Mutating a minibinder against a Methylococcales lysozyme

The binder covers a mostly helical surface of a lysozyme from Methylococcales, where small and hydrophobic side chains lie among charged and polar ones. It meets this surface with its second and third helices.

Target sequence: MPIGEGIVVSLSISACAHKKAHTGLPPVATPSSYSSYSVDELLIQHEGLQLRPYMDASNKLTIGVGRNLDDTGITRDEALLLLHNDIDRVTKQLDVSLPWWRSLSVARQNVLISMAFNLGVQGLLGFTRMLSYLQDGDYSAAAEGMLTSKWATQVGNRAVKLAGMMENG

Starting binder sequence: MEREEEAKREVRELLKELMKEGREQGLFKDEGEELVEVAIILFSYYRRFGKKTLSGAAFFEAIDEALEELQ

Predicted structure:
Amino acid sequence: MPIGEGIVVSLSISACAHKKAHTGLPPVATPSSYSSYSVDELLIQHEGLQLRPYMDASNKLTIGVGRNLDDTGITRDEALLLLHNDIDRVTKQLDVSLPWWRSLSVARQNVLISMAFNLGVQGLLGFTRMLSYLQDGDYSAAAEGMLTSKWATQVGNRAVKLAGMMENG
Amino acid sequence: MEREEEAKREVRELLKELMKEGREQGLFKDEGEELVEVAIILFSYYRRFGKKTLSGAAFFEAIDEALEELQ
């Protein structure tokens, strides 16, 4: 399998070079064009860009451009970047699924974000009665719906704190 | 103010009593279930009868205070 893929890529590059040379476009394969590669491009080319975890040749959990998670992990700044991106993704999903949600107080918006972060947006959408009460402004009924759920018994105190935020606004 | 502070005290003591009673009778499998089940009982009562004397903020403050005392 890897051998077949390597041969295919090699043939494709060769065919591309012949066609570009005959199209009348400026030559692309000059020595100076190769020397203009950024170190970013070089590393991506050599290490790959993997968006899902994999085991490298040394049996280390790895992701991205050769980032060794077992030995290096991630930094605080990287973790916060991931958090901000994940919150942004969740809030965009809420914009589509619950278009009224931004009219809520900040506290109640944060309840929905926290629940969606924990359950996924689809899991949160399963709280149909709670969301109906919330849309109607019956925050006590919404908070009770949160506490009476199976999710609440699974997360314990987290659900009580979020229910308090829902009640208090 | 006196009514609300008394109501808060009653919520705190009732939470502690319910958790102690549930533990003695073996009603809860773990601490998370225990807290949630007691919170459901108290919040259901609060919604029906307690809103005239106790704000939601004070109610949940009473829950938090009782939990700190039970640590």

Every structure and binding effect described here is computed, not measured. Each design is made from, and compared with, the best so far, called the incumbent. All mutations are in the 71-residue binder, and residues numbered above 100 belong to the target.

1. Gly32, in helix 2, only grazes the target's Gly156. Is it true that Gly32Pro would impair recognition? Yes, predicted recognition falls sharply, and the binder cannot be placed with confidence. Proline restricts the backbone, which this particular sequence may tolerate poorly, but so faint a contact does not explain the loss.

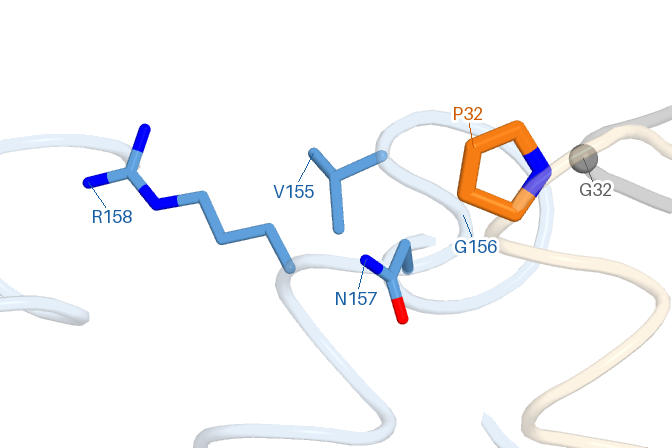
Gly32Pro laid onto the earlier pose near Gly156 and Asn157, with the old side chain gray, the new one orange and target residues blue. Throughout, dashed lines are the polar contacts of just the one model drawn; only those that persist from model to model count as bonds in the text.

2. Tyr46 in helix 2 brushes Glu167, while Phe60 in helix 3 rests on Val160, Ala163, Gly164 and Glu167. How does binding fare with Tyr46His and Phe60Glu together? Predicted binding is impaired, and no reliable pose emerges. Putting a carboxylate on a largely nonpolar patch beside Glu167 is a plausible cause, though the two mutations cannot be separated.

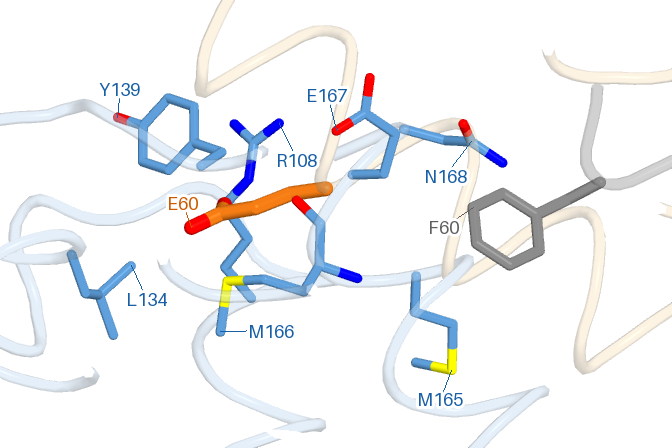
Phe60Glu laid onto the earlier pose, with target residues including Met166, Glu167 and Asn168.

3. Asp64, in helix 3, forms a salt bridge with Lys161. What does Asp64Met do to recognition? It is predicted to suffer greatly, leaving the binder's position uncertain. Methionine has no charge to offer the lysine, so the ion pair probably helps anchor this helix.

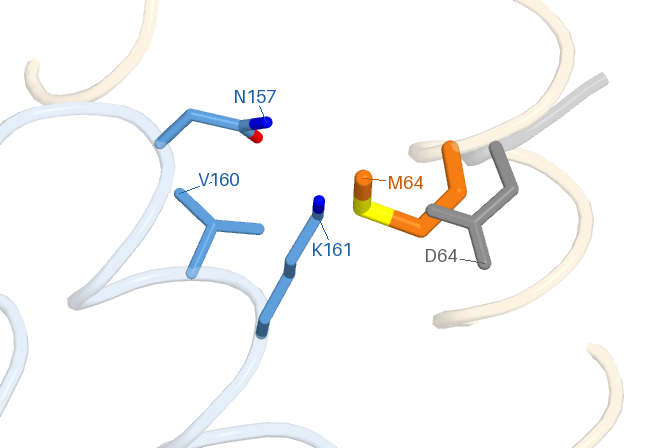
Asp64Met with the target's Asn157, Val160 and Lys161.

4. Phe60 lays its ring across Val160, Ala163, Gly164 and Glu167. Should Phe60Trp count as a downgrade from the incumbent? Yes, the prediction is a severe one, with no dependable bound arrangement. Alanine and glycine let a ring lie close to the target helix, and the larger indole may fit that shallow site less well.

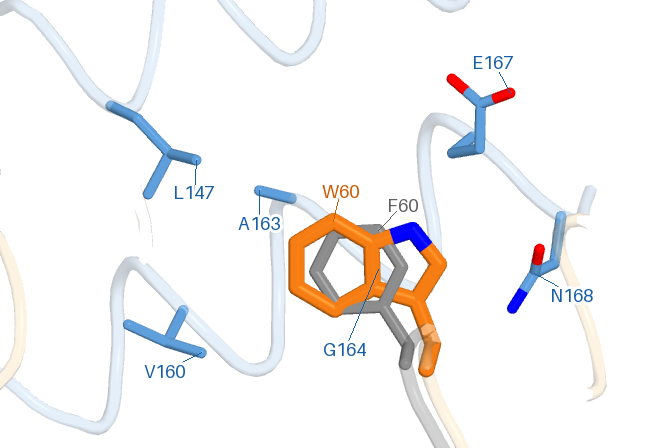
Phe60Trp with the target's Val160, Ala163, Gly164 and Glu167.

5. In helix 2, Glu37 just reaches Thr153 and Ser44 just reaches Glu144. Would Glu37Gln with Ser44Arg impair recognition? No, predicted recognition improves, and both mutations enter the incumbent. Gln37 still only skims Thr153, but Arg44 lies against Glu144 and forms a salt bridge with it, while the binder's Arg47 stops packing against that glutamate. The new ion pair is the likeliest benefit, although neither mutation is tested alone.

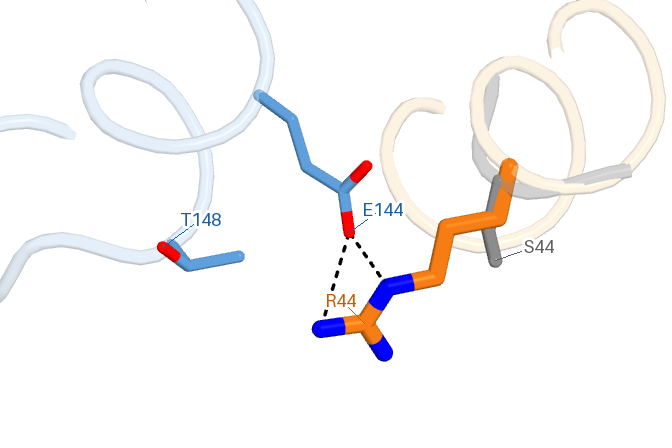
Ser44Arg with the target's Glu144 and Thr148.

6. Arg44 and its helix 2 neighbour Arg47 both pair with Glu144, and Arg47 also leans on Ser140 and Ala141. What is the binding outcome of Arg44Lys with Arg47Asn? Computed binding is badly impaired, and the model finds no convincing pose. Lysine keeps the charge, but both guanidinium groups are gone, which may loosen the hold on Glu144.

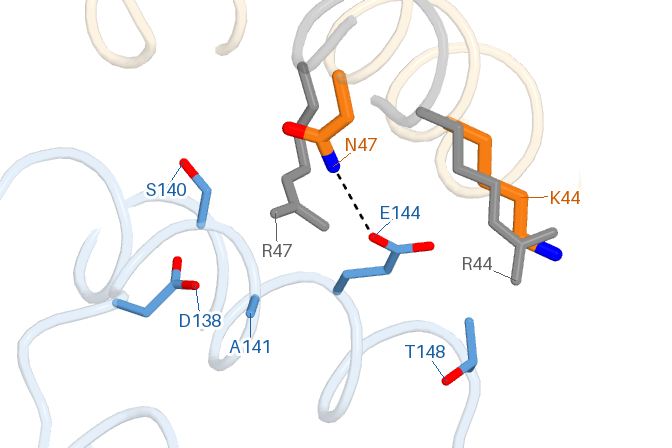
Arg44Lys and Arg47Asn with the target's Asp138, Ser140, Ala141 and Glu144.

7. Lys51, in helix 2, makes a hydrogen bond to Ser140 and, in this incumbent, a salt bridge with Glu167. How does Lys51Arg affect recognition? Modelled recognition suffers. Arg51 keeps the bond to Ser140, and Arg47 gains one to the same serine, but the bridge to Glu167 disappears. With the charge unchanged, side-chain shape may be what matters here.

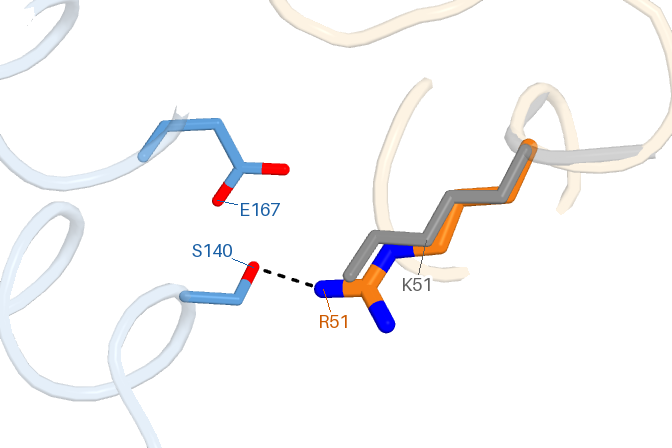
Lys51Arg with the target's Ser140 and Glu167.

8. Tyr46 makes only glancing contact with Glu167. Is Tyr46Trp a downgrade? No, it is a predicted upgrade and becomes the incumbent. Trp46 settles against Glu167, probably because its broader ring can cover the carbon portion of the glutamate side chain, which tyrosine hardly reaches.

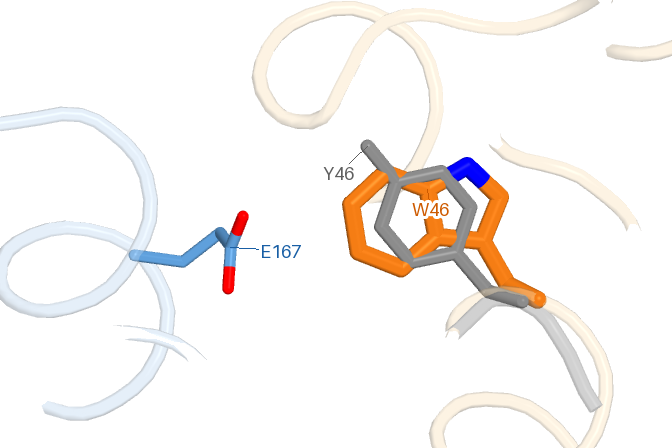
Tyr46Trp with the target's Glu167.

9. Arg48, in helix 2, has no lasting contact with the target. Is it true that Arg48Ile would weaken recognition? Yes, predicted recognition is impaired. Ile48 makes no consistent contact either, so the contacts offer no explanation. Losing a positive charge near the acidic Glu144, or placing a branched side chain in a helix, might contribute.

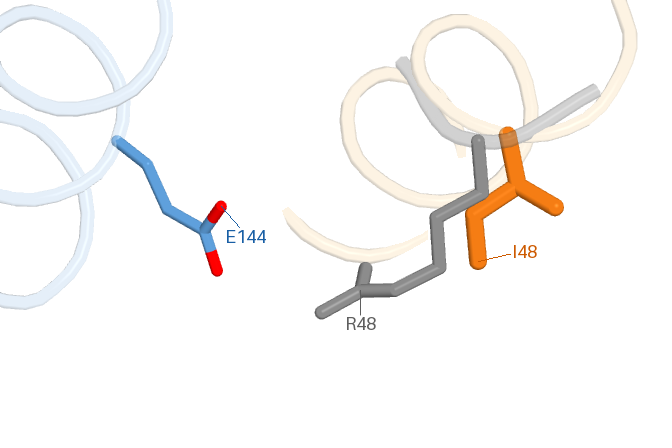
Arg48Ile with the target's Glu144.

10. Gln37 lightly touches Thr153, and Phe60 covers Val160, Ala163, Gly164 and Glu167. How does binding respond to Gln37Asn with Phe60Tyr? It is predicted to be much poorer, with no trustworthy placement of the binder. Tyrosine may push a hydroxyl into a snug site without a hydrogen-bond partner, though the shorter side chain at 37 could share the blame.

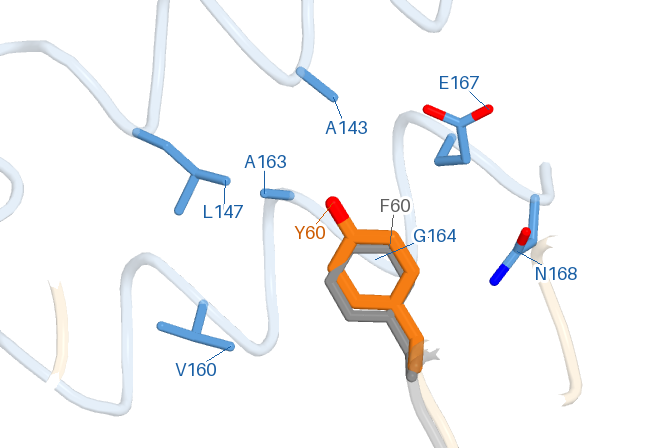
Phe60Tyr with target residues including Leu147, Val160, Ala163 and Gly164.

11. Trp46 rests against Glu167. What effect does Trp46Leu have on recognition? Computed recognition drops steeply, and the complex is no longer well defined. Leucine is hydrophobic too, so this position appears to need the reach and flat face of a large aromatic ring.

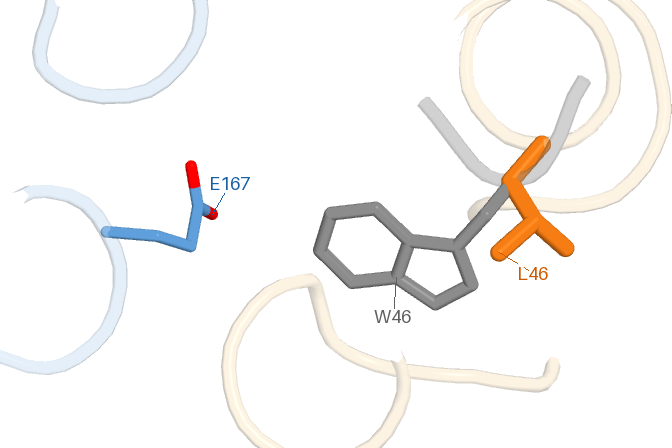
Trp46Leu with the target's Glu167.

12. Arg47 now forms salt bridges with Asp138 and Glu144 and lies against Ser140 and Ala141. Should Arg47Asn alone be considered a downgrade? No, it is essentially a lateral move in the prediction, and the incumbent keeps its arginine. Asn47 trades those contacts for a hydrogen bond to Ser140. This suggests that the loss in design 6 comes from Arg44Lys or from changing both arginines at once, although Trp46 has since been added.

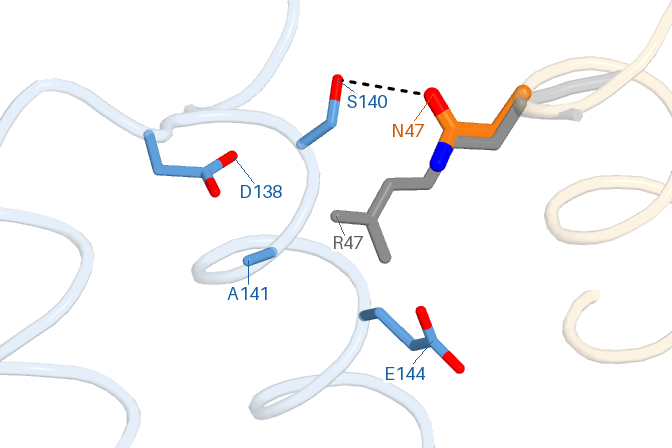
Arg47Asn with the target's Asp138, Ser140, Ala141 and Glu144.

13. Arg44 lies along Glu144 and pairs with its charge, while Lys51 hydrogen-bonds to Ser140. Would Arg44Met with Lys51Ala impair recognition? Yes, the predicted loss is large, and no clear binding pose remains. Neither replacement can supply the original polar interaction, and two positive charges vanish beside an acidic surface. Either mutation, or both, could be responsible.

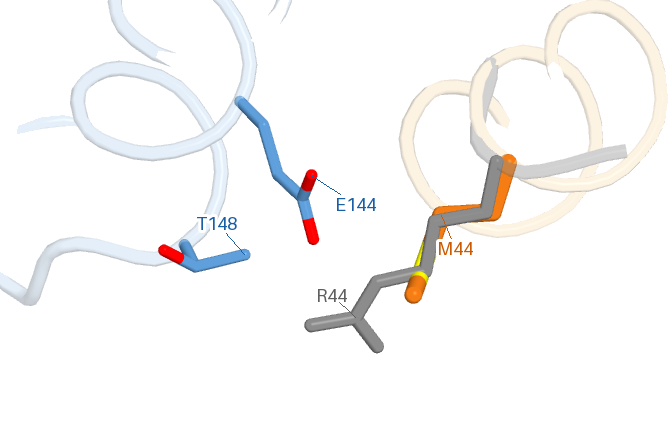
Arg44Met with the target's Glu144 and Thr148.

14. Ile40, in helix 2, sits against Leu147 and Thr148. What happens to binding with Ile40Ala? Predicted binding improves, and this design becomes the incumbent. Ala40 keeps the contact with Leu147 and gives up the one with Thr148. A smaller side chain may let the helix seat more comfortably, and alanine also favors helical structure more than isoleucine does.

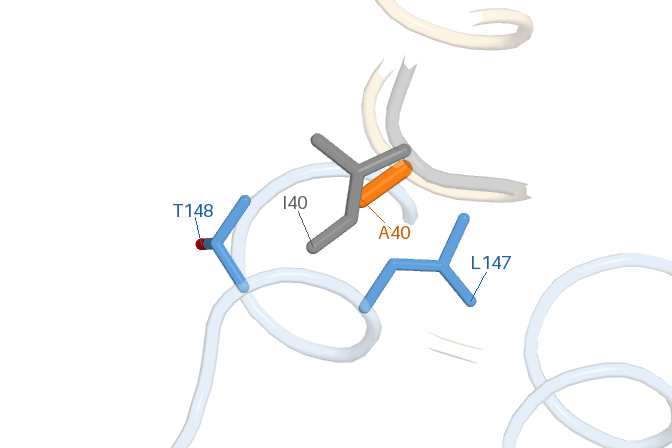
Ile40Ala with the target's Leu147 and Thr148.

15. Gly32 now grazes Thr153 and Gly156, and Ala57 in helix 3 makes a backbone hydrogen bond to Asn168. How do Gly32Pro and Ala57Lys together affect recognition? Modelled recognition looks essentially the same, so neither is carried forward. Pro32 keeps the faint contacts, and Lys57 keeps the backbone bond, which needs no particular side chain. The contrast with design 1 suggests that the cost of proline depends on the rest of the sequence, whether Lys57 or the mutations adopted since.

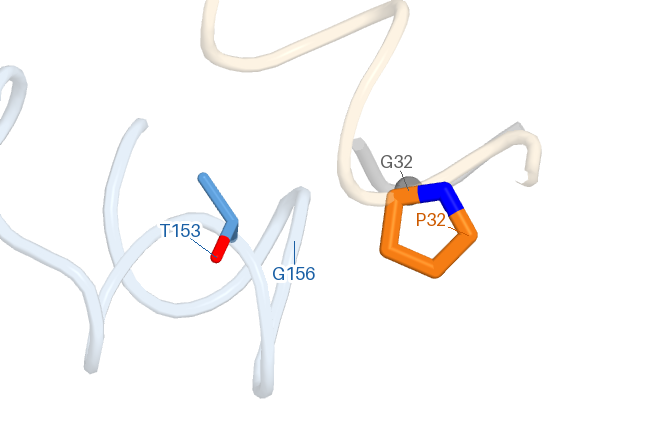
Gly32Pro with the target's Thr153 and Gly156.

16. Phe60 still covers Val160, Ala163, Gly164 and Glu167, now in a binder carrying Gln37, Ala40, Arg44 and Trp46. Is Phe60Trp a downgrade in this setting? Yes, a large one by prediction. Trp60 keeps those contacts and adds Leu147, and the binder's Ala39 meets Val160, but Ala40 loses Leu147 and Arg47 loses its bridge to Asp138. The bigger ring seems to gain its contact by shifting how helix 2 sits.

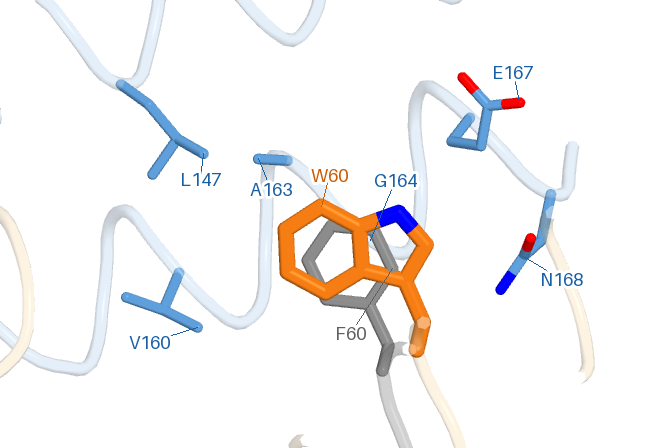
Phe60Trp with the target's Leu147, Val160, Ala163, Gly164 and Glu167.

17. In helix 2, Val36 nestles against Ala152, Thr153 and Gly156, while Phe43 spans Ser140, Ala143, Glu144, Leu147 and Glu167. Is it true that Val36Ile with Phe43Leu would impair recognition? Yes, predicted recognition is far weaker. Ile36 adds a contact with Leu147, but Leu43 no longer reaches Ser140 or Glu167. The lost aromatic coverage is a likely cause, although crowding by isoleucine cannot be excluded.

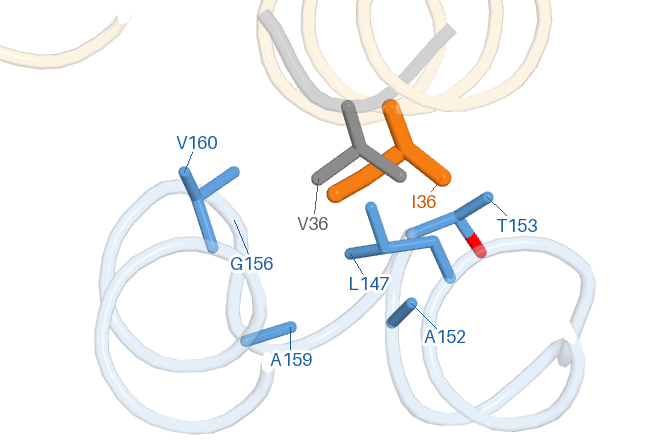
Val36Ile with the target's Leu147, Ala152, Thr153 and Gly156.

The best design overall is design 14, which carries Glu37Gln, Ile40Ala, Ser44Arg and Tyr46Trp. It is predicted to bind far better than the starting binder, and its interface is modelled with confidence.

Final binder sequence: MEREEEAKREVRELLKELMKEGREQGLFKDEGEELVQVAAILFRYWRRFGKKTLSGAAFFEAIDEALEELQ

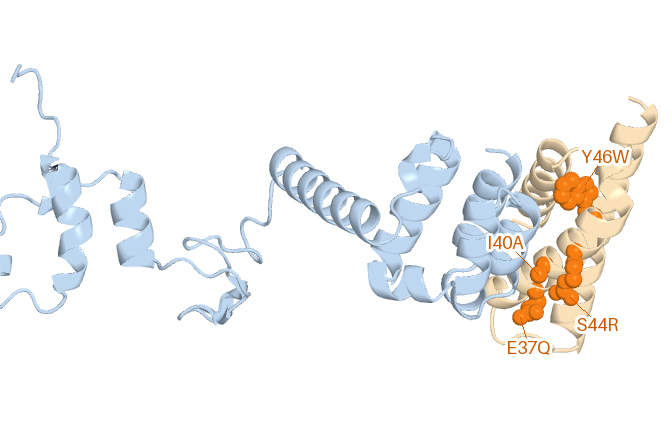
The whole final complex, with the target pale blue, the binder pale orange and the side chains that differ from the start as orange spheres.

What does this target want from a binder? The predictions favor a closely fitted nonpolar centre, with Leu35 against Asn157 and Val160, Val36 against Ala152, Thr153 and Gly156, and a small alanine at 40 facing Leu147. Phenylalanine is preferred at 60 and probably at 43, while position 46 does best with tryptophan against Glu167.

Around that centre, they favor complementary polar groups: arginine at 44 for Glu144, aspartate at 64 for Lys161, and lysine at 51 near Ser140 and Glu167. Position 47 accepts asparagine in place of arginine when Arg44 is present, and position 57 holds Asn168 through a backbone bond.

The predictions argue against enlarging the ring at 60, putting leucine at 46, arginine at 51 or isoleucine at 48, and exchanging the charged anchors for nonpolar side chains. Polar replacements at 60 also look unfavorable, though they appear only alongside other mutations, and proline at 32 brings risk with no predicted gain.